A nanobody against an archaeal VapC family toxin

The surface covered by this nanobody is largely helical, with small and hydrophobic side chains interspersed with glutamates and an arginine. It belongs to an archaeal VapC family toxin from a type II toxin-antitoxin system. All structures and binding changes described here come from a prediction model's assessment of each interface, not from experiment.

Target sequence: MPYVYDTYAVLEYLSGNRRYARYFEEDYGFLTVLNLMEVYYAVLTRFGEEAAEEAYSAAATFLLEFGEEDVKEAMKLRFKLRRRGLNISYADALGYHLSLKLKVKFLTGDIVFKGLENVKFVR

Starting nanobody: EVQLVESGGGVVQPGGSLRLSCAASGFSLRLSLLYWYRQAAGIERELIASIRVTGRIKYVDSVKGRFTISRDNSENTMYLQMNSLRAEDTGLYYCARGYVLNLDGDEDNVYWGQGTLVTVSS

Backbone model:
Amino acid sequence: MPYVYDTYAVLEYLSGNRRYARYFEEDYGFLTVLNLMEVYYAVLTRFGEEAAEEAYSAAATFLLEFGEEDVKEAMKLRFKLRRRGLNISYADALGYHLSLKLKVKFLTGDIVFKGLENVKFVR
Amino acid sequence: EVQLVESGGGVVQPGGSLRLSCAASGFSLRLSLLYWYRQAAGIERELIASIRVTGRIKYVDSVKGRFTISRDNSENTMYLQMNSLRAEDTGLYYCARGYVLNLDGDEDNVYWGQGTLVTVSS
Repeated sequence: MPYVYDTYAVLEYLSGNRRYARYFEEDYGFLTVLNLMEVYYAVLTRFGEEAAEEAYSAAATFLLEFGEEDVKEAMKLRFKLRRRGLNISYADALGYHLSLKLKVKFLTGDIVFKGLENVKFVR
Repeated sequence: EVQLVESGGGVVQPGGSLRLSCAASGFSLRLSLLYWYRQAAGIERELIASIRVTGRIKYVDSVKGRFTISRDNSENTMYLQMNSLRAEDTGLYYCARGYVLNLDGDEDNVYWGQGTLVTVSS
């Protein structure tokens, strides 16, 4: 069963958190270049460039491309959620939009998503 | 369940060759840091070769030019080709898997195989 991954889930998996292992090793999933950007930066600042290259290469195997309409729809979704007091990053807005479009669940540990449709919440 | 199973060890004369295999199940080799270690009697395990997710390969000086690490992601199997074997190469050879964000390459490896014995003797 496929998922769209948030950045936190990817980082936790790569760090050996067993709560996330099945979603990457038994199931499979997708992420976007925005997630790759976040992964690279987070690892670069904590562990340096060599580690960031490794994390990027691992995460890139899940890369899903998107188009201009996905960008626009994701930002409209983010706008609607912000009006409800739900603040999400650009990367999460894009990932959540793609999860809805593809009819696969959005894997996240961010409590903002708890209670939204089409979410697999893991904390 | 995660498993690593080494095979291909045996007795060989100096100058000979062996090819070790490490068959993995329960996880993807492609998403892992991969290592070969060896252990001679009375000595701590020695990291001898590694291959990273990016494909970067490192060897300890004593095996450089004689040993070749490789992986076949379609078979989920890692290999160690050992050429020009010497008596000091005798030992128990282990494969190991590490997480990308645990980059020490040392005793922090999460999963180990059982080992395969290599004996280099006349």

Residues are numbered sequentially along each chain, not by an antibody scheme. At the start, the binder's CDR1 loop lies against target Ala58 and Thr61, CDR2 meets the helix bearing Glu50 and Glu54, and CDR3 reaches Leu14, Gly16, Arg18, Glu25 and Val43, among others. Each variant is made from, and compared with, the best design so far, called the template.

Leu101Phe, in CDR3, is expected to give a weaker binder and is set aside. The leucine forms a backbone hydrogen bond with target Leu14 and rests against Leu14, Ser15 and Val43. The variant cannot be placed reliably on the target, so its contacts are unknown, but a rigid ring may fit this hydrophobic site poorly.

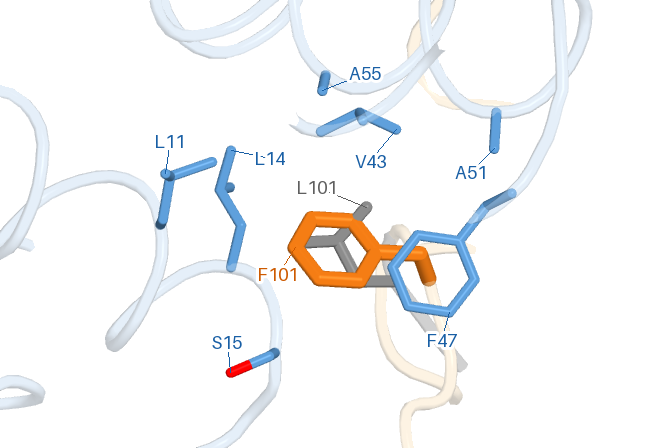
Leu101Phe near target Leu14, Ser15 and Val43, with the old side chain in gray, the new one in orange and target residues in blue. Dashes in these pictures mark polar contacts in a single prediction; some don't hold up in repeat predictions, and the text doesn't count them.

With Arg52Ser, in CDR2, the nanobody is expected to be a stronger binder, and this variant becomes the template. The arginine forms a salt bridge with target Glu50 and lies along Glu54, whereas serine hydrogen-bonds to Glu54. Binder Arg56 now settles against Glu50, and binder Arg97 gains a hydrogen bond to target Tyr13. With Arg56 already supplying positive charge, a compact hydroxyl probably suits this acidic patch better.

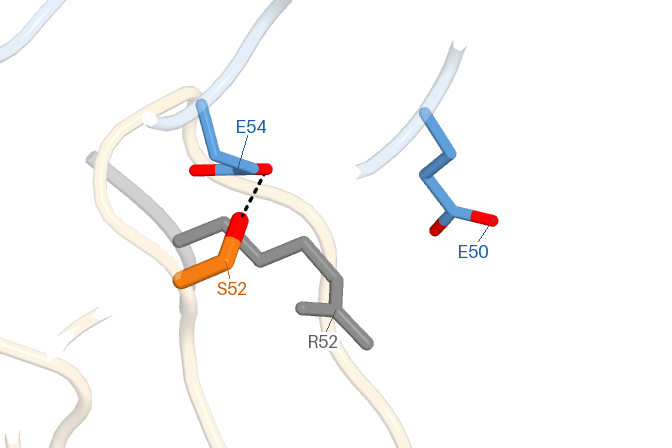
Arg52Ser beside target Glu50 and Glu54.

A much weaker binder is expected from Val100Ser, in CDR3, so valine stays. In the template it touches target Leu14 and Glu54, and its backbone hydrogen-bonds to that of Leu14. No dependable binding arrangement emerges for the variant. A plausible cause is that serine removes nonpolar surface and puts a hydroxyl beside the target leucine.

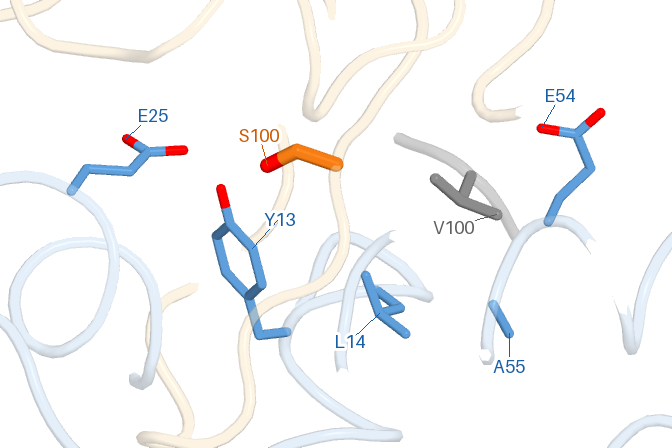
Val100Ser laid onto the template's pose, with target Leu14, Glu54 and Ala55.

The CDR1 variant Leu31Ile is expected to be a stronger binder and is carried forward. Leucine contacts only target Ala58, while isoleucine also reaches Tyr13 and Thr61. The two side chains are the same size, so the gain probably comes from shape: branching nearer the backbone seems to spread the same hydrocarbon more effectively over this patch.

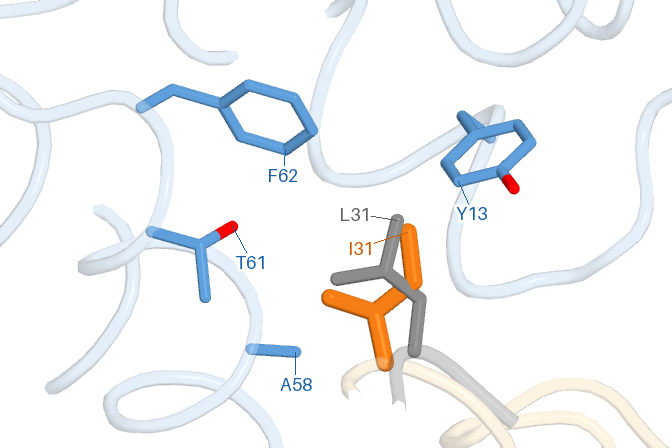
Leu31Ile among target Tyr13, Ala58, Thr61 and Phe62.

Ile31Phe, at the same position, is expected to make a much weaker binder, and isoleucine is retained. The ring meets target Thr61 and Phe62 but gives up Tyr13 and Ala58. In CDR3, Tyr99 loses a hydrogen bond to target Glu25, and Leu103 parts from target Phe47. These wider losses suggest that the ring is too bulky to let the other loop sit closely.

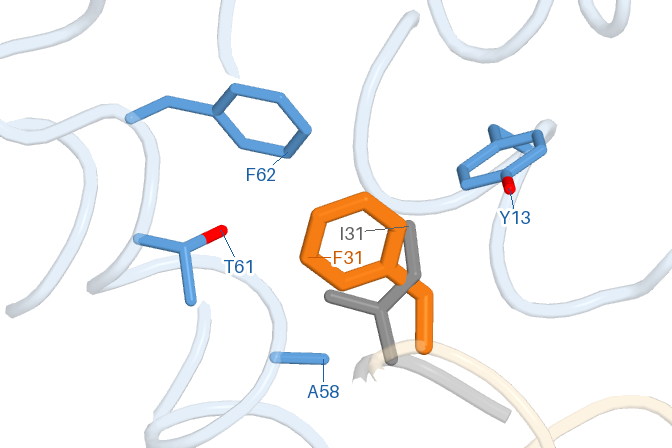
Ile31Phe with target Tyr13, Ala58, Thr61 and Phe62.

The Leu101Trp variant is expected to be a far weaker binder, leaving the template as it is. Leucine's fit against target Leu14, Ser15 and Val43 gives way to a complex too uncertain to interpret. Taken with the phenylalanine result, this suggests a site of limited volume, where the larger aromatic group carries the larger penalty.

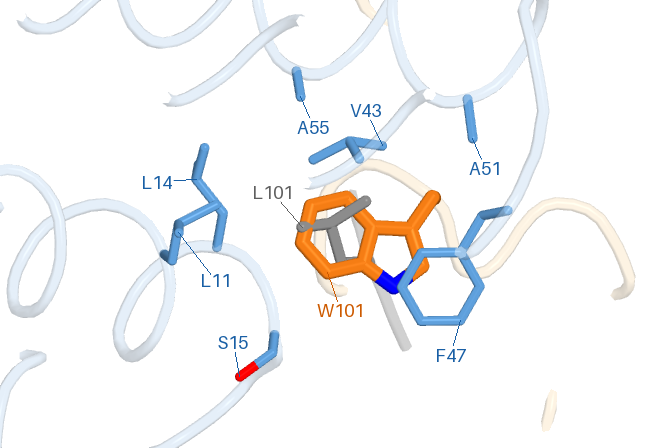
Leu101Trp near target Leu14, Ser15, Val43 and Phe47.

Gly98Ser, in CDR3, is expected to yield a stronger binder and joins the template. Neither residue makes lasting contact with the target. Elsewhere, binder Ile31 gains contact with target Phe62, while binder Val100 loses contact with target Ala55. These shifts do not clearly explain the result. Serine permits fewer backbone conformations than glycine and may help hold the loop in a useful shape.

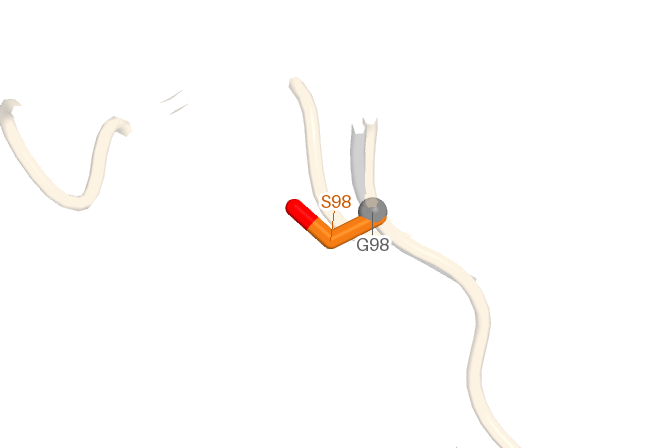
Gly98Ser, with no target residue close enough to be drawn.

For Asn109Thr, further along CDR3, the expectation is a weaker binder, and the change is dropped. Both residues lie against target Gly16, but only asparagine hydrogen-bonds to Arg18, perhaps because threonine's hydroxyl has less reach. Binder Ile31 also loses target Phe62, and the contact with target Ala55 passes from binder Leu101 to Val100.

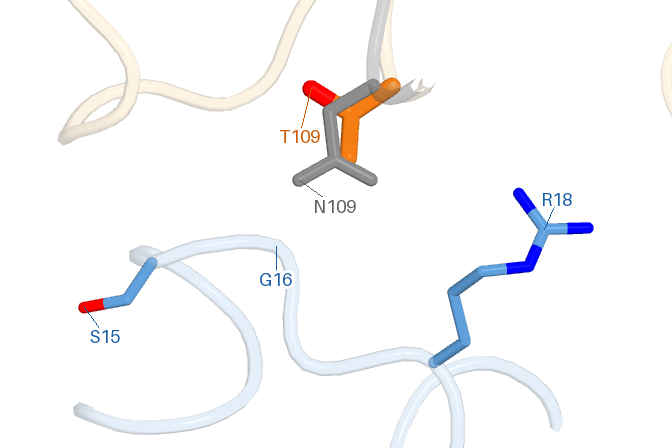
Asn109Thr beside target Ser15, Gly16 and Arg18.

Asn109Trp is expected to produce a much weaker binder and is not kept. Tryptophan leans on target Gly16 and Arg18 but lacks asparagine's hydrogen bond to the arginine. Binder Ile31 and Leu101 also lose touch with target Phe62 and Ala55, respectively. A broad ring apparently cannot substitute for the polar interaction, and its bulk may disturb the fit nearby.

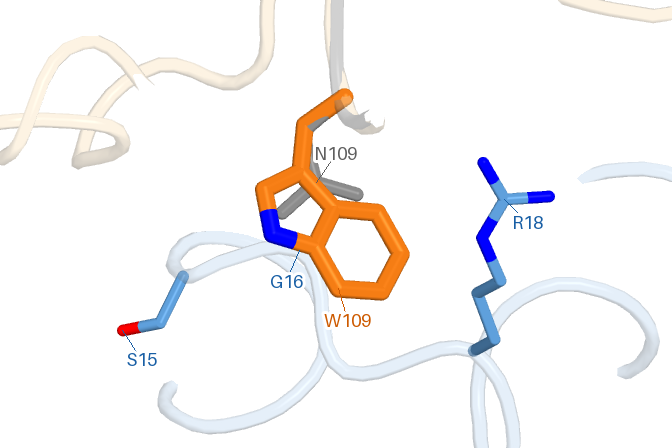
Asn109Trp with target Ser15, Gly16 and Arg18.

With Arg97Asn, at the base of CDR3, a far weaker binder is expected, so arginine remains. It forms a salt bridge with target Glu25 and a hydrogen bond to Tyr13, whereas the short, neutral asparagine holds neither. The nanobody shifts on the target. In CDR1, Ser28 replaces Phe27 against target Glu25, Arg30 leaves Thr61, and Ile31 trades Ala58 for Leu14. Arginine's length and charge therefore seem to help set the binder's orientation.

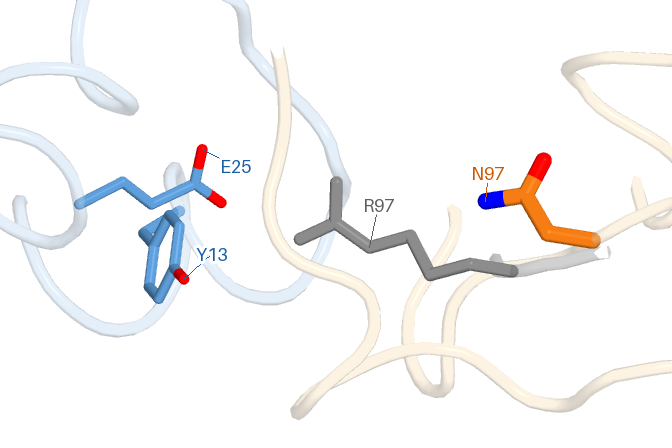
Arg97Asn near target Tyr13 and Glu25.

Ser52Thr is expected to bind about as well as the template, which keeps its serine. Threonine preserves the hydrogen bond to target Glu54 and adds some packing against it, while binder Val100 regains target Ala55. The shared hydroxyl appears to be what counts, and the extra methyl group is simply tolerated.

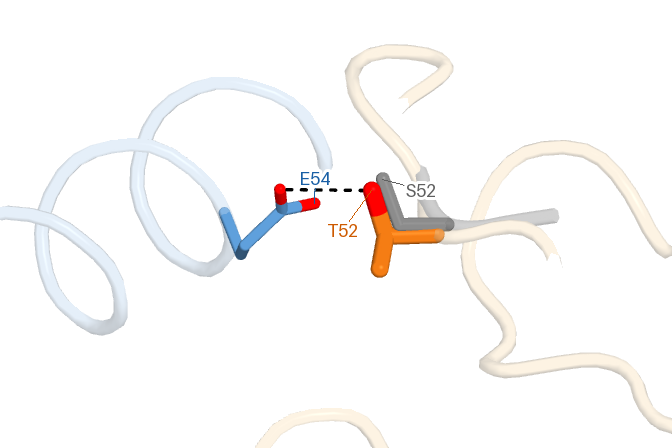
Ser52Thr beside target Glu54.

The CDR3 change Tyr99Asn is expected to give a much weaker binder and is discarded. The tyrosine ring lies over target Tyr13 and Gly16, and the residue hydrogen-bonds to Glu25. Asparagine keeps Gly16 and bonds to the backbone of Tyr13, but does not reach Glu25. Hydrogen bonds from binder Arg97 to target Tyr13 and from binder Asp108 to target Arg18 also disappear. The new bond seems a poor exchange for tyrosine's surface and reach.

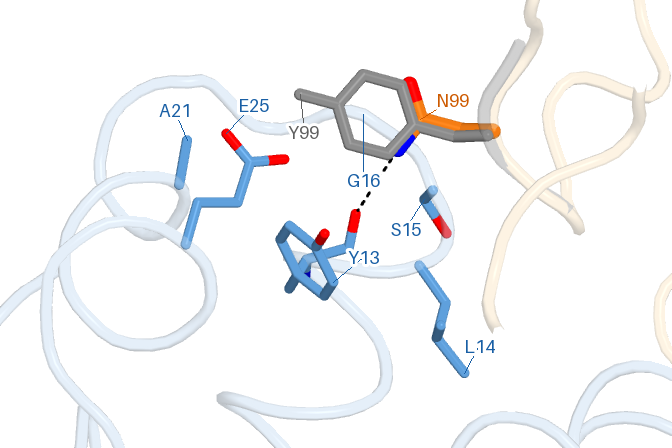
Tyr99Asn among target Tyr13, Gly16, Ala21 and Glu25.

Val100Ile is expected to be a weaker binder than the template and is not adopted. Isoleucine retains valine's contacts with target Leu14 and Glu54 and adds Ala55. However, binder Leu101 loses Ala55, and binder Ile31 loses target Phe62. The additional carbon may crowd its neighbours, and together with the serine result this points to a site suited to a small hydrophobic group.

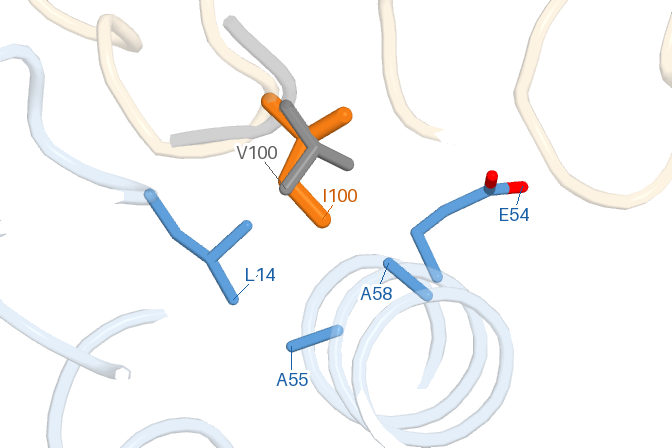
Val100Ile with target Leu14, Glu54, Ala55 and Ala58.

From Val53Arg, in CDR2, a far weaker binder is expected, and the template stands. Valine sits against target Ser57 and Ala58 while its backbone hydrogen-bonds to Glu54. The variant's position on the target is unresolved. Although glutamates lie nearby, a long charged chain is probably hard to accommodate where the loop approaches the helix so closely.

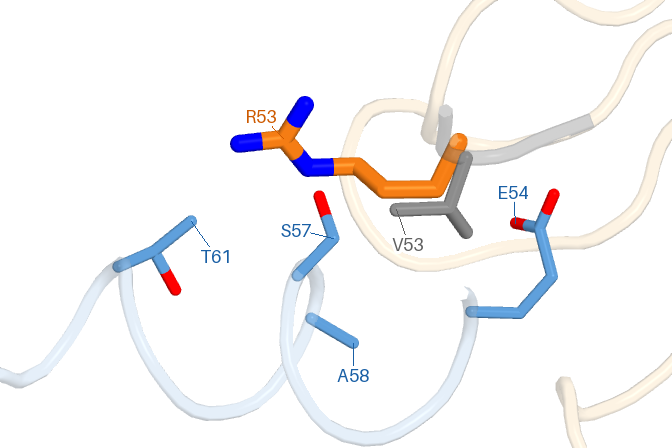
Val53Arg near target Glu54, Ser57, Ala58 and Thr61.

Tyr111Gln, at the end of CDR3, leaves expected binding essentially unchanged and is not carried forward. Tyrosine hydrogen-bonds to target Arg18, whereas glutamine has no persistent partner on the target. The contact with target Ala55 also moves from binder Leu101 to Val100. This particular bond to Arg18 appears dispensable, perhaps because other CDR3 residues also engage the arginine.

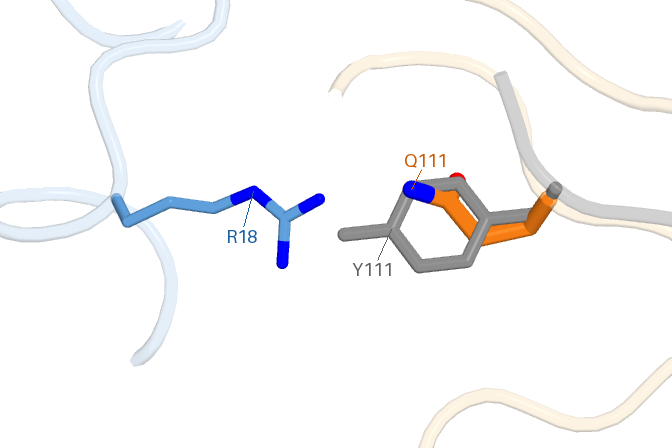
Tyr111Gln beside target Arg18.

The CDR1 variant Arg30Lys is expected to be neither a stronger nor a weaker binder, so arginine is kept. Each residue rests against target Thr61 without forming a salt bridge. Both have a long, flexible chain ending in a positive charge, and the contact does not seem to require arginine's guanidinium group.

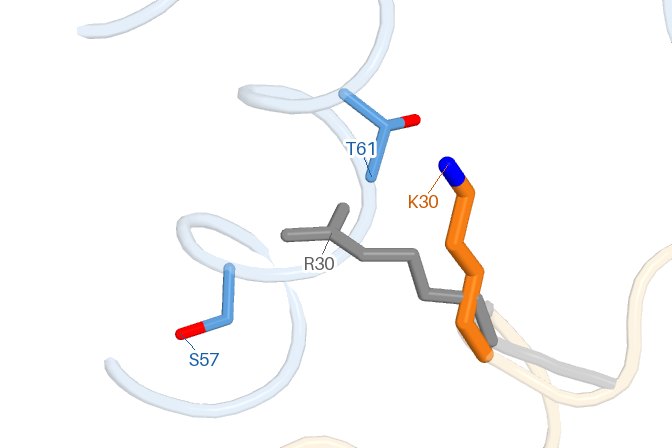
Arg30Lys near target Ser57 and Thr61.

A weaker binder is expected with Asn109Gly, and asparagine stays. Glycine gives up both the contact with target Gly16 and the hydrogen bond to Arg18, and binder Leu101 loses target Ala55. Threonine, tryptophan and glycine differ widely in size yet all lack the bond to Arg18, which supports a specific role for the amide.

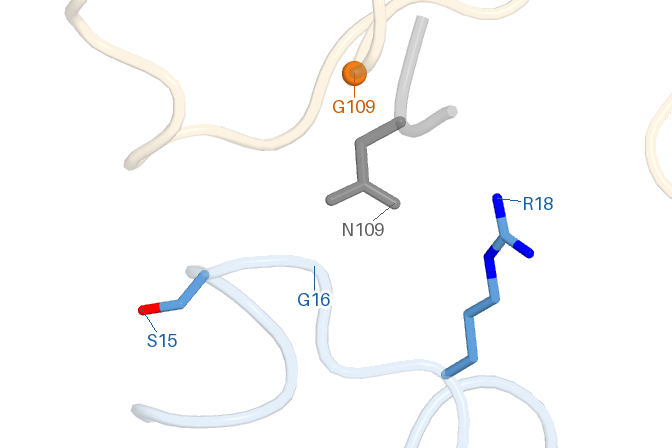
Asn109Gly with target Ser15, Gly16 and Arg18.

Tyr99Asp is expected to make a far weaker binder and is rejected. Tyrosine covers target Tyr13 and Gly16 and bonds to Glu25, while the variant yields no trustworthy model of the complex. Like asparagine, aspartate lacks the ring and the reach, and its negative charge may also be repelled by Glu25.

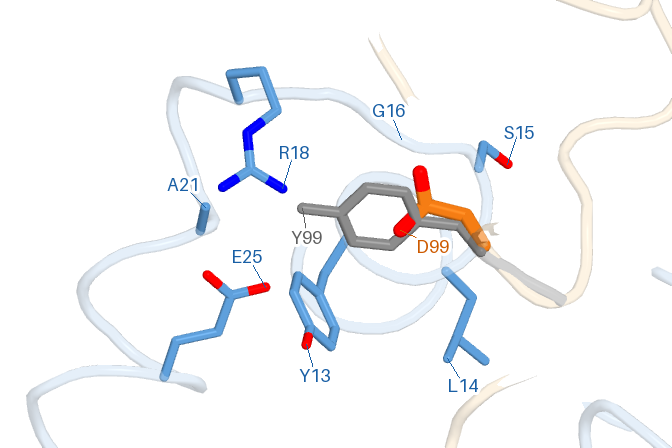
Tyr99Asp among target Tyr13, Gly16, Arg18 and Glu25.

The best design of the series is Leu31Ile/Arg52Ser/Gly98Ser. It is expected to be a much stronger binder than the starting nanobody, and its interface is predicted with moderate confidence.

Final sequence: EVQLVESGGGVVQPGGSLRLSCAASGFSLRISLLYWYRQAAGIERELIASISVTGRIKYVDSVKGRFTISRDNSENTMYLQMNSLRAEDTGLYYCARSYVLNLDGDEDNVYWGQGTLVTVSS

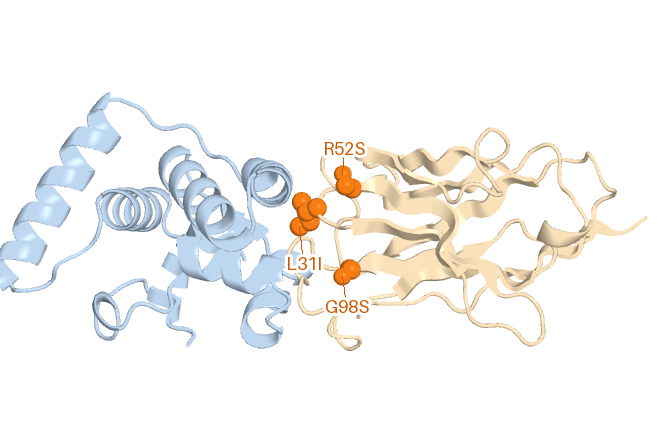
The whole final complex, with the target in pale blue, the binder in pale orange and the side chains of Leu31Ile/Arg52Ser/Gly98Ser as orange spheres.

Against this target, the predictions favor closely fitted aliphatic side chains: binder Ile31 against target Tyr13, Ala58, Thr61 and Phe62, Val53 against Ser57 and Ala58, and Val100 and Leu101 around Leu14. They also favor specific polar partners. Binder Arg97 and Tyr99 have the reach to engage both Tyr13 and Glu25 of the target, and Asn109 offers an amide to Arg18. A small hydroxyl residue at binder position 52, either serine or threonine, suits target Glu54, alongside hydrogen bonds from Thr54 and the charge of Arg56. Serine is preferred to glycine at position 98 even without a steady target contact, while positions 30 and 111 tolerate lysine and glutamine, respectively.

The changes to avoid, according to the same predictions, are aromatic rings at binder positions 31 and 101, arginine at 52 or 53, a polar or larger residue at 100, short side chains at 97 and 99, and loss of the amide at 109.